# Tuning a minibinder against a bacterial tRNA methyltransferase domain protein

The target is a bacterial tRNA (guanine-N(1)-)-methyltransferase C-terminal domain-containing protein.

Target sequence: MTGGTFSIALVHYPVYDKNRQIVATAVTNLDIHDIARAARTFGADSYYVVTPVIEQQRLVTRVADHWQSGWGAGYNPKRKMALDLLRVMPDLAAVTEDMQIRHGRKPLVVVTGASGREGAVTDRELAARIRENRDTFLFLFGTGWGMTEDVFDAADLVLAPINGCGDYNHLSVRSAVSIYLDRVFGSR

Starting binder, the first parent: GNFSDFFGVEEAIQIFEFLLESIHFESPEQVLELVSFFLLEEKNEEVRERVIKLAKEFIEKNFQ

The two are predicted to dock like this:
């Protein structure tokens, strides 16, 4: 059992495309459901979807309404439990503001996906810190070709990357979320 | 709720067009996922047909 609380954010902007241009990526229905279920499984307080594209915010809000209070809530109560965590925000500042309101304190921001940064913490080190503290944590997961340097520079902690056993290292974000949350919060 | 009930047919199409212009897609599959997501519970056949046509044209133009 962890001593603090945590939430996760799937960041669709600002992220890089293949050519290092800053872009907004697509929200997918598959990511919404799979990541919400992972977040619920490991005890997240909230699952934020971050995009400045207003029409994309509307798509996410429609899914939230459908499963939180609409037809989906009656059809599949277990899915409702997962999607109750879902919140859409226009940017990361809105996420941290919402968490400050909900938890009464600024979250410690943990970013993933940066190899080679000095001072990266391991999942074991982070798990120990969370057990020993009553801090509130926000885990950022990037889409596309990764979050921008500004996002990493503003973070409080950088979590060590997931490494495979060979040259292929292309986990989907859904898989990365589940692996990281299990490593940090999973029971043994 | 679907977009055409809330916004009407023409506004629903404009919303979809804006999504195509504002989002970076890495593959045709991501465009098709957006179509599936946008048309979730959409019963208006004109909206469905026009969204699919726009997506097909977008894929052909951008992914050859």
């Amino acid at each position: 059992m962890t001593g603090g609380t945590f939430s996760i954010a799937l960041v669709h902007y600002p992220v890089y495309d293949k050519n290092r241009q800053i872009v907004a990526t697509a929200v997918t229905n598959l990511d919404i459901h799979d990541i919400a279920r992972a977040a619920r499984t490991f005890g997240a307080d909230s699952y934020y979807v971050v995009t400045p594209v207003i029409e994309q915010q509307r798509l996410v809000t429609r899914v939230a309404d459908h499963w939180q209070s609409g037809w989906g809530a009656g059809y599949n109560p277990k899915r409702k439990m997962a999607l109750d965590l879902l919140r859409v925000m226009p940017d990361l500042a809105a996420v941290t503001e919402d968490m400050q309101i909900r938890h009464g304190r600024k979250p410690l921001v943990v970013v993933t996906g940066a190899s080679g940064r000095e001072g990266a913490v391991t999942d074991r080190e982070l798990a120990a810190r969370i057990r020993e503290n009553r801090d509130t944590f926000l885990f950022l997961f990037g889409t596309g070709w990764g979050m921008t340097e500004d996002v990493f520079d503003a973070a409080d902690l950088v979590l060590a990357p997931i490494n495979g056993c060979g040259d292929y290292n292309h986990l989907s974000v859904r898989s990365a979320v589940s692996i990281y949350l299990d490593r940090v919060f999973g029971s043994r | 709720g679907n977009f055409s009930d809330f916004f009407g047919v023409e506004e629903a199409i404009q919303i979809f067009e804006f999504l195509l212009e504002s989002i970076h897609f890495e593959s045709p599959e991501q465009v098709l996922e957006l179509v599936s997501f946008f048309l979730l519970e959409e019963k208006n056949e004109e909206v469905r047909e026009r969204v699919i046509k726009l997506a097909k044209e977008f894929i052909e133009k951008n992914f050859q």

Every structure and binding outcome here is a computed prediction, untested by experiment.

## N2->Q + E26->I + F38->V

Problem: Does this variant retain, exceed or fall short of the parent's predicted binding?

Solution: It falls far short, with no reliable pose. In the parent, the binder's loop residue E26 hydrogen-bonds to target W145, while N2 and F38 only graze the target. Isoleucine cannot make that bond, though any of the three mutations could be responsible.

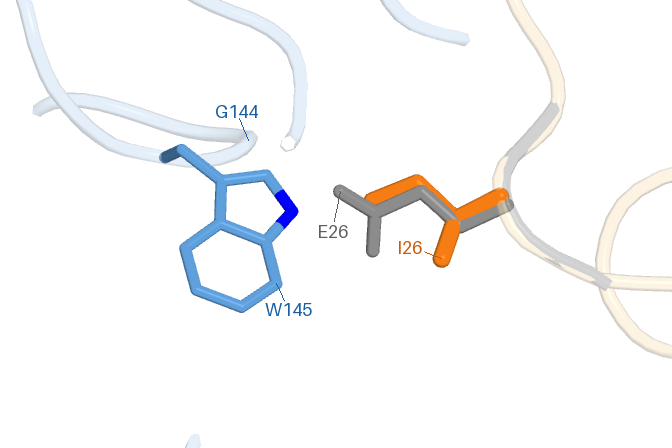
E26->I overlaid on the parent's pose near target G144 and W145, with the old side chain gray, the new one orange and target residues blue. These views use one predicted model apiece and draw its polar contacts as dashes; the discussion ignores those that don't recur across predictions.

## E26->R + E33->D

Problem: Does this pair weaken or strengthen predicted binding?

Solution: It weakens it greatly, and the binder cannot be placed with confidence. Arginine reverses the charge beside target W145, while aspartate shortens a helix 3 side chain that brushes target T28. The reversal is the more drastic change, but its effect is not isolated.

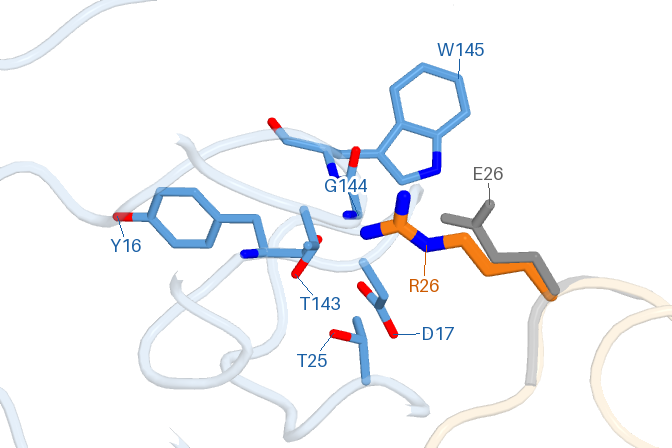
E26->R overlaid on the parent's pose near target D17, T25 and W145.

## F3->Y + L19->F

Problem: Which word fits this variant's modelled binding, stronger or weaker?

Solution: Much weaker, with no trustworthy pose. The parent's F3, in helix 1, rests on target L59 and R62, and its L19, in helix 2, lies against target E55 and Q56. Both replacements add bulk, so crowding at one site is possible.

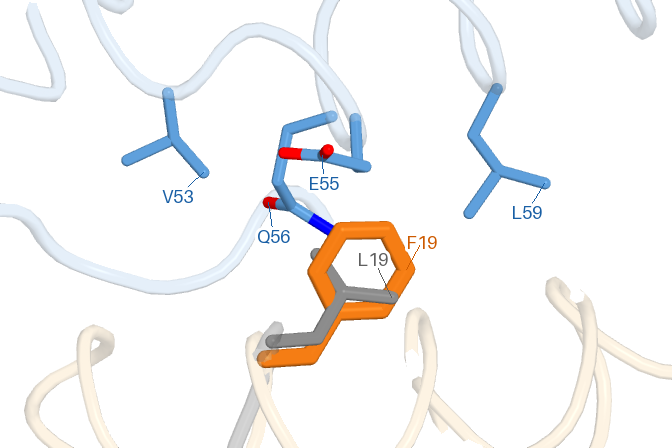
L19->F beside target V53, E55, Q56 and L59.

## N2->G + F6->E + F25->L

Problem: Would this variant's grip on the target change?

Solution: Yes, it is predicted to tighten greatly, and this becomes the parent. Binder F6, in helix 1, has no lasting target contact, whereas E6 forms a salt bridge with target R62. Binder G2 adds a backbone hydrogen bond to the same arginine, while L25 skims target A26 as F25 does. Giving the positive arginine polar partners plausibly explains the gain.

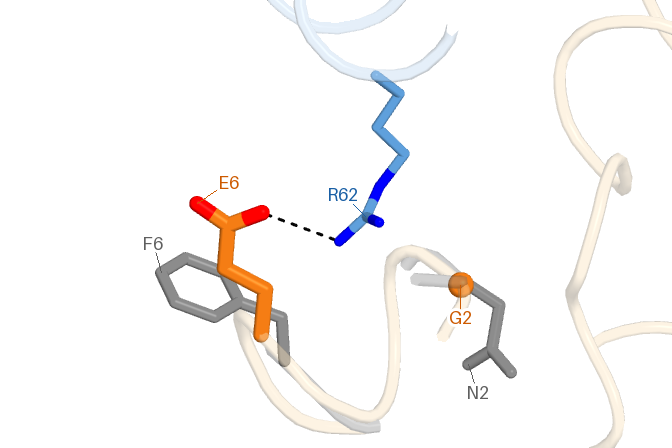
F6->E and N2->G beside target R62.

## F3->I + E26->K + E41->D

Problem: How do these mutations affect predicted binding?

Solution: Negatively, and by a wide margin. The binder gives up a ring lying on target R58, L59 and R62, reverses the charge near target W145, and shortens the loop glutamate that hydrogen-bonds to target H66. Without a dependable pose, the cause stays open.

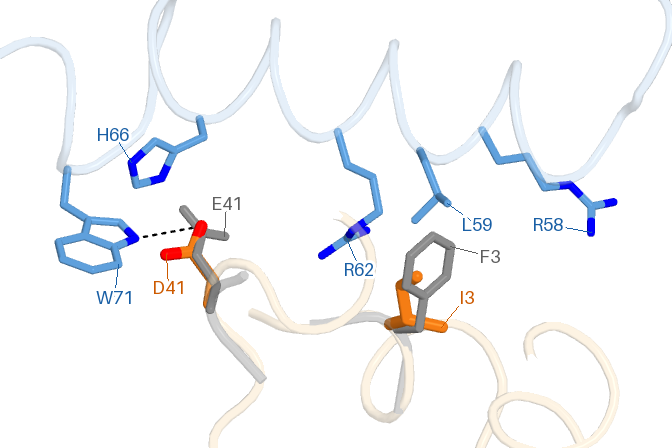
F3->I and E41->D with target R58, L59, R62 and H66.

## H24->E + F37->Q

Problem: Is there any cause for concern about binding with this pair?

Solution: Yes, binding is predicted to worsen sharply, and no convincing pose emerges. The parent's H24 sits against target D17 and V23, with a backbone hydrogen bond to target A24. Its F37, in helix 3, covers target V27, N29, I32, L59 and V63. That largely greasy patch probably suits glutamine poorly, and the new glutamate may repel target D17.

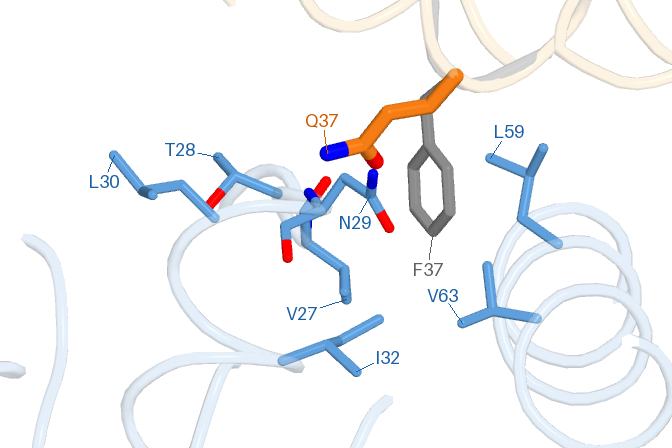
F37->Q overlaid on the parent's pose among target V27, N29, I32, L59 and V63.

## G2->Y + F3->Y + F37->K

Problem: Does this variant match, beat or trail the parent in predicted binding?

Solution: It trails badly, with no clear placement. Lysine would put a charge into the hydrophobic patch around target L59 and V63, which is likely costly. The two tyrosines also add bulk near target R62 and may contribute.

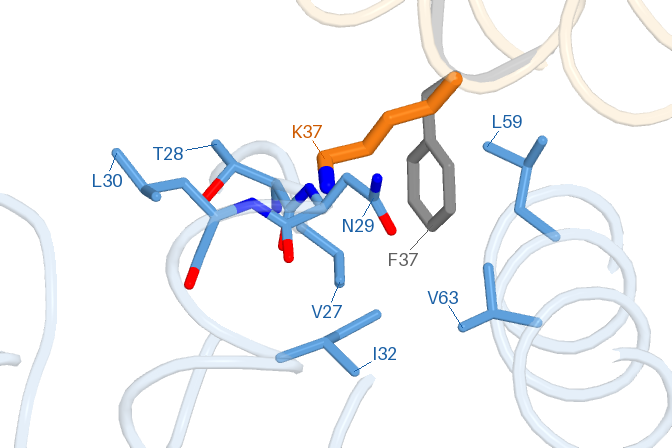
F37->K overlaid on the parent's pose among target V27, I32, L59 and V63.

## E6->L + E26->Q + F37->I

Problem: Do these mutations weaken or strengthen modelled binding?

Solution: They weaken it. Binder L6 touches target R62 but cannot form a salt bridge, and binder G2 loses its hydrogen bond there. Binder I37 gains target T28 but no longer reaches I32 or V63, and binder Q26 stays peripheral. New contacts, including a salt bridge from binder E41 to target R62, apparently do not compensate.

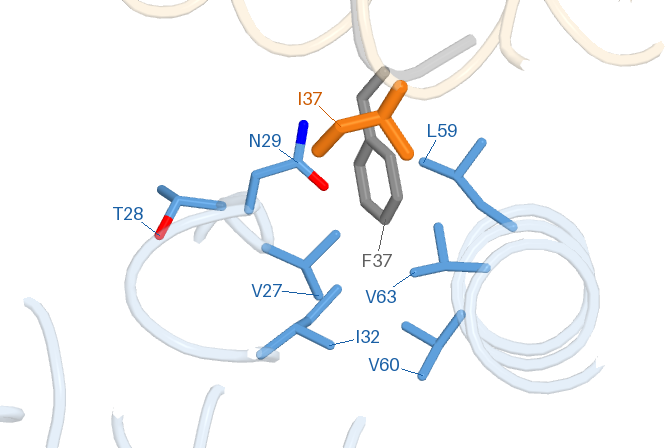
F37->I among target V27, T28, N29, I32, L59 and V63.

## F3->Y + I23->F + E26->K

Problem: Is this variant's predicted binding stronger or weaker?

Solution: Far weaker, with no credible pose. The parent's loop residue I23 nestles against target A26 and V53, where a phenyl ring may not fit. Binder E26 is also replaced again and F3 gains a hydroxyl, so crowding at position 23 is only one candidate.

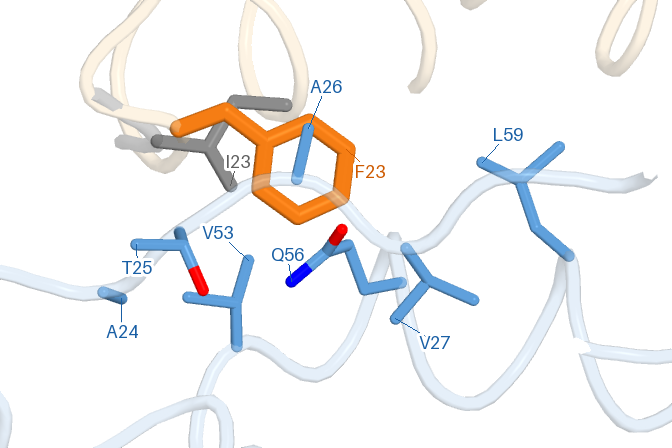
I23->F overlaid on the parent's pose near target A26, V53 and Q56.

## E33->D + F37->M

Problem: Would this variant lose grip on the target?

Solution: No, its predicted grip tightens greatly, making it the parent. Binder D33 settles against target T28 and N29 and hydrogen-bonds to the N29 backbone. Binder M37, flexible but still hydrophobic, covers target T28, N29, L59 and V63. Binder H24 also gains a backbone hydrogen bond with target A26, and binder L40 meets target V63 and H66.

The pair may let helix 3 seat more snugly. Since E33->D is acceptable here, E26->R looks the likelier cause of the earlier loss.

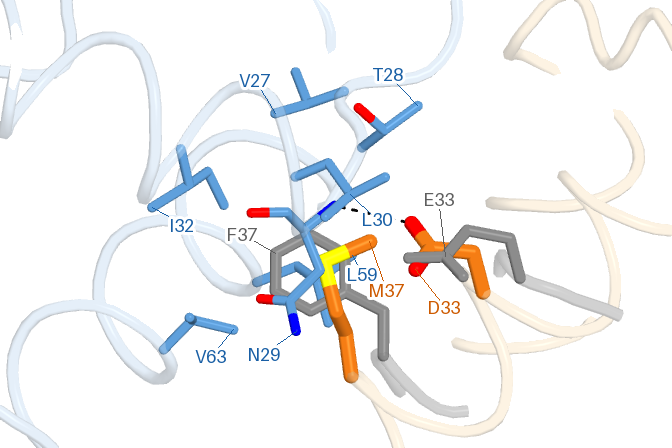
F37->M and E33->D with target T28, N29, L59 and V63.

## F3->W + S22->K

Problem: What is this pair's effect on predicted binding?

Solution: Positive, and both mutations are carried forward. Binder W3 lays a larger ring on the same target residues, R58, L59 and R62. In helix 2, where serine hardly reaches the target, K22 lies along target V53 and E55 and forms a salt bridge with the latter. Either mutation, or both, could supply the gain.

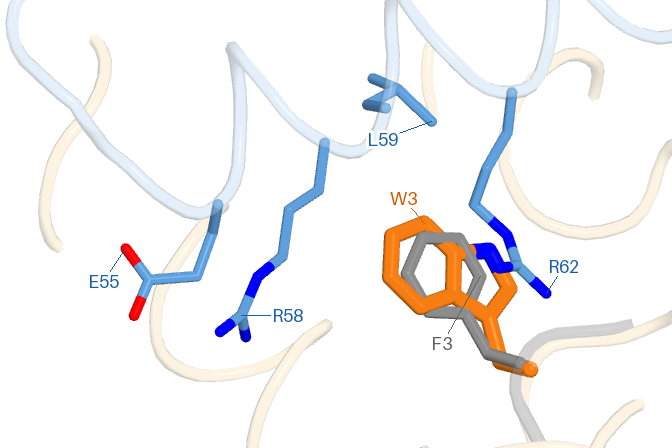
F3->W beside target E55, R58, L59 and R62.

## W3->E + K22->N + E26->I

Problem: Is there any cause for concern about binding with this trio?

Solution: Yes, predicted binding is far worse. Binder E3 and I26 make no lasting contact, and N22 loses the salt bridge to target E55. The pose shifts, parting binder E6 from target R62 and binder M37 from target L59. Losing the ring and the lysine together may help unseat the interface.

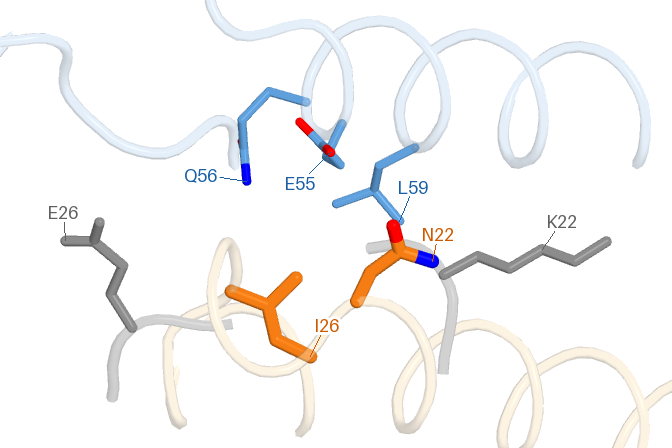
K22->N and E26->I with target E55, Q56 and L59, the parent overlaid on the variant's pose.

## F18->N + L25->F + L40->I

Problem: Does this variant retain, exceed or fall short of the parent's computed binding?

Solution: It roughly retains it, so the parent stays. Binder N18, in helix 2, keeps contact with target E55 and adds a hydrogen bond, while binder F25 leans on target A26. Binder I40 keeps target H66 but loses V63. Small gains and losses may cancel.

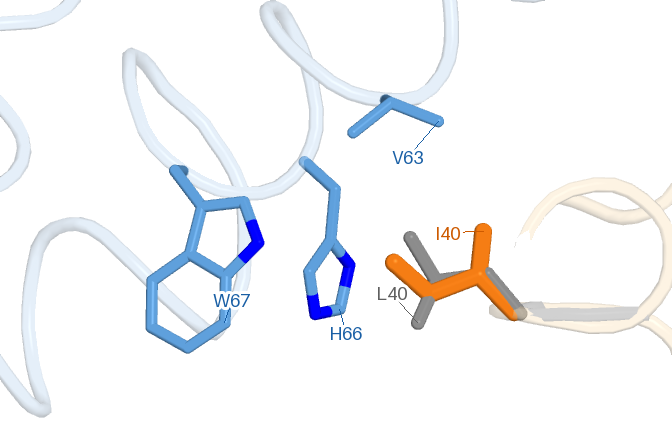
L40->I beside target V63, H66 and W67.

## I23->L + Q30->E

Problem: Does this pair weaken or strengthen predicted binding?

Solution: Neither; it holds about steady, and the parent is kept. Binder L23 meets target A26, V53 and Q56 just as the similarly sized isoleucine does. Binder position 30, in helix 3, only brushes target A26 either way, which may be why its charge matters little.

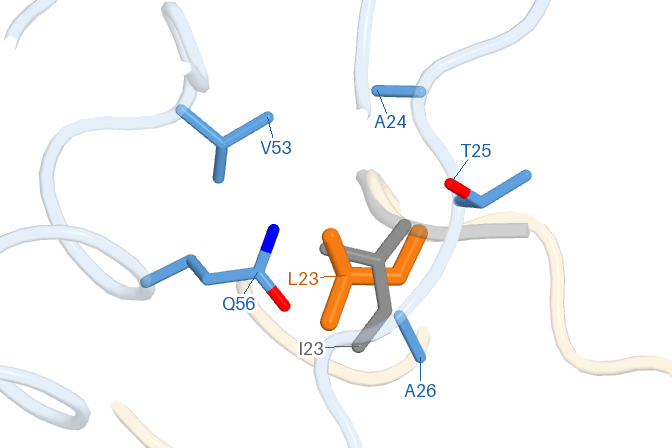
I23->L beside target A26, V53 and Q56.

## W3->Y + I23->V + E41->D

Problem: Which describes this variant's predicted binding, stronger or weaker?

Solution: Neither; it is about equal, and the parent stands. Binder Y3 keeps target R58 and R62 but loses L59, and binder V23 keeps target A26 and Q56 but loses V53. Binder D41 still hydrogen-bonds to target H66. This suggests that Y3 and D41 do not drive the earlier losses, although the parents differ.

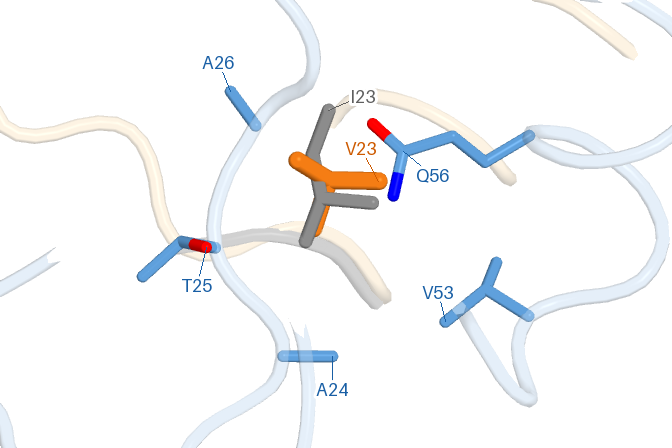
I23->V beside target A26, V53 and Q56.

## E6->Q + L34->I

Problem: Would this variant lose grip on the target?

Solution: No, its predicted grip stays about the same, and the parent remains. Binder Q6 trades the salt bridge with target R62 for a hydrogen bond, so a neutral polar partner may suffice. Binder I34, in helix 3, makes only glancing contacts, as the leucine does.

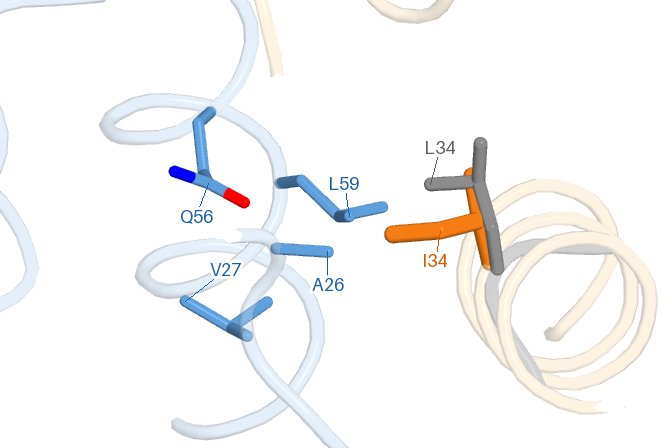
L34->I near target A26, V27, Q56 and L59.

## What the target wants

The best design carries N2->G + F3->W + F6->E + S22->K + F25->L + E33->D + F37->M. Its interface is confidently modelled, and its predicted binding is far better than the start's.

Final sequence: GGWSDEFGVEEAIQIFEFLLEKIHLESPEQVLDLVSMFLLEEKNEEVRERVIKLAKEFIEKNFQ

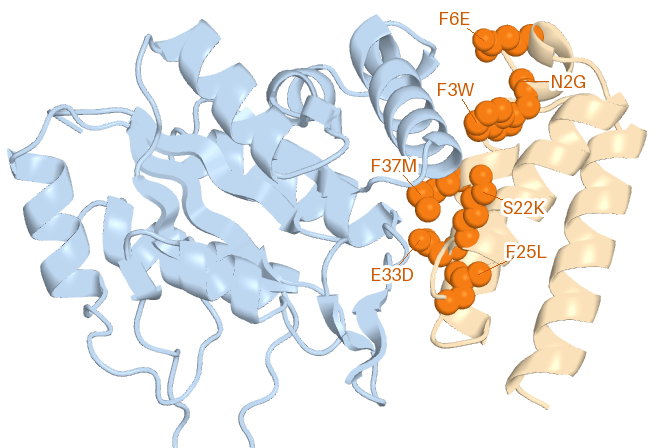
The final complex, with the target pale blue, the binder pale orange and side chains that differ from the start as orange spheres.

Around target R58, L59 and R62, the predictions favor an aromatic ring at binder position 3 and polar partners for the arginine: glutamate or glutamine at 6, and the glycine backbone at 1 and 2. Along target V53, E55 and Q56, they favor lysine at binder position 22 and an aliphatic residue at 23, beside the backbone pairing of binder H24 with target A24 and A26.

They also favor aspartate at binder position 33 for the target's N29 backbone, and methionine at 37 for the patch around target L59 and V63. Target H66 is served by leucine or isoleucine at binder position 40 and either acidic residue at 41.

Because mutations always come in groups, the cautions are inferences. The predictions argue against polar or charged residues at binder position 37, glutamate at 3 or 24, and phenylalanine at 19 or 23. They also favor keeping binder E26: every variant that replaces it fares worse, although its faint contact with target W145 in the later parents does not explain why.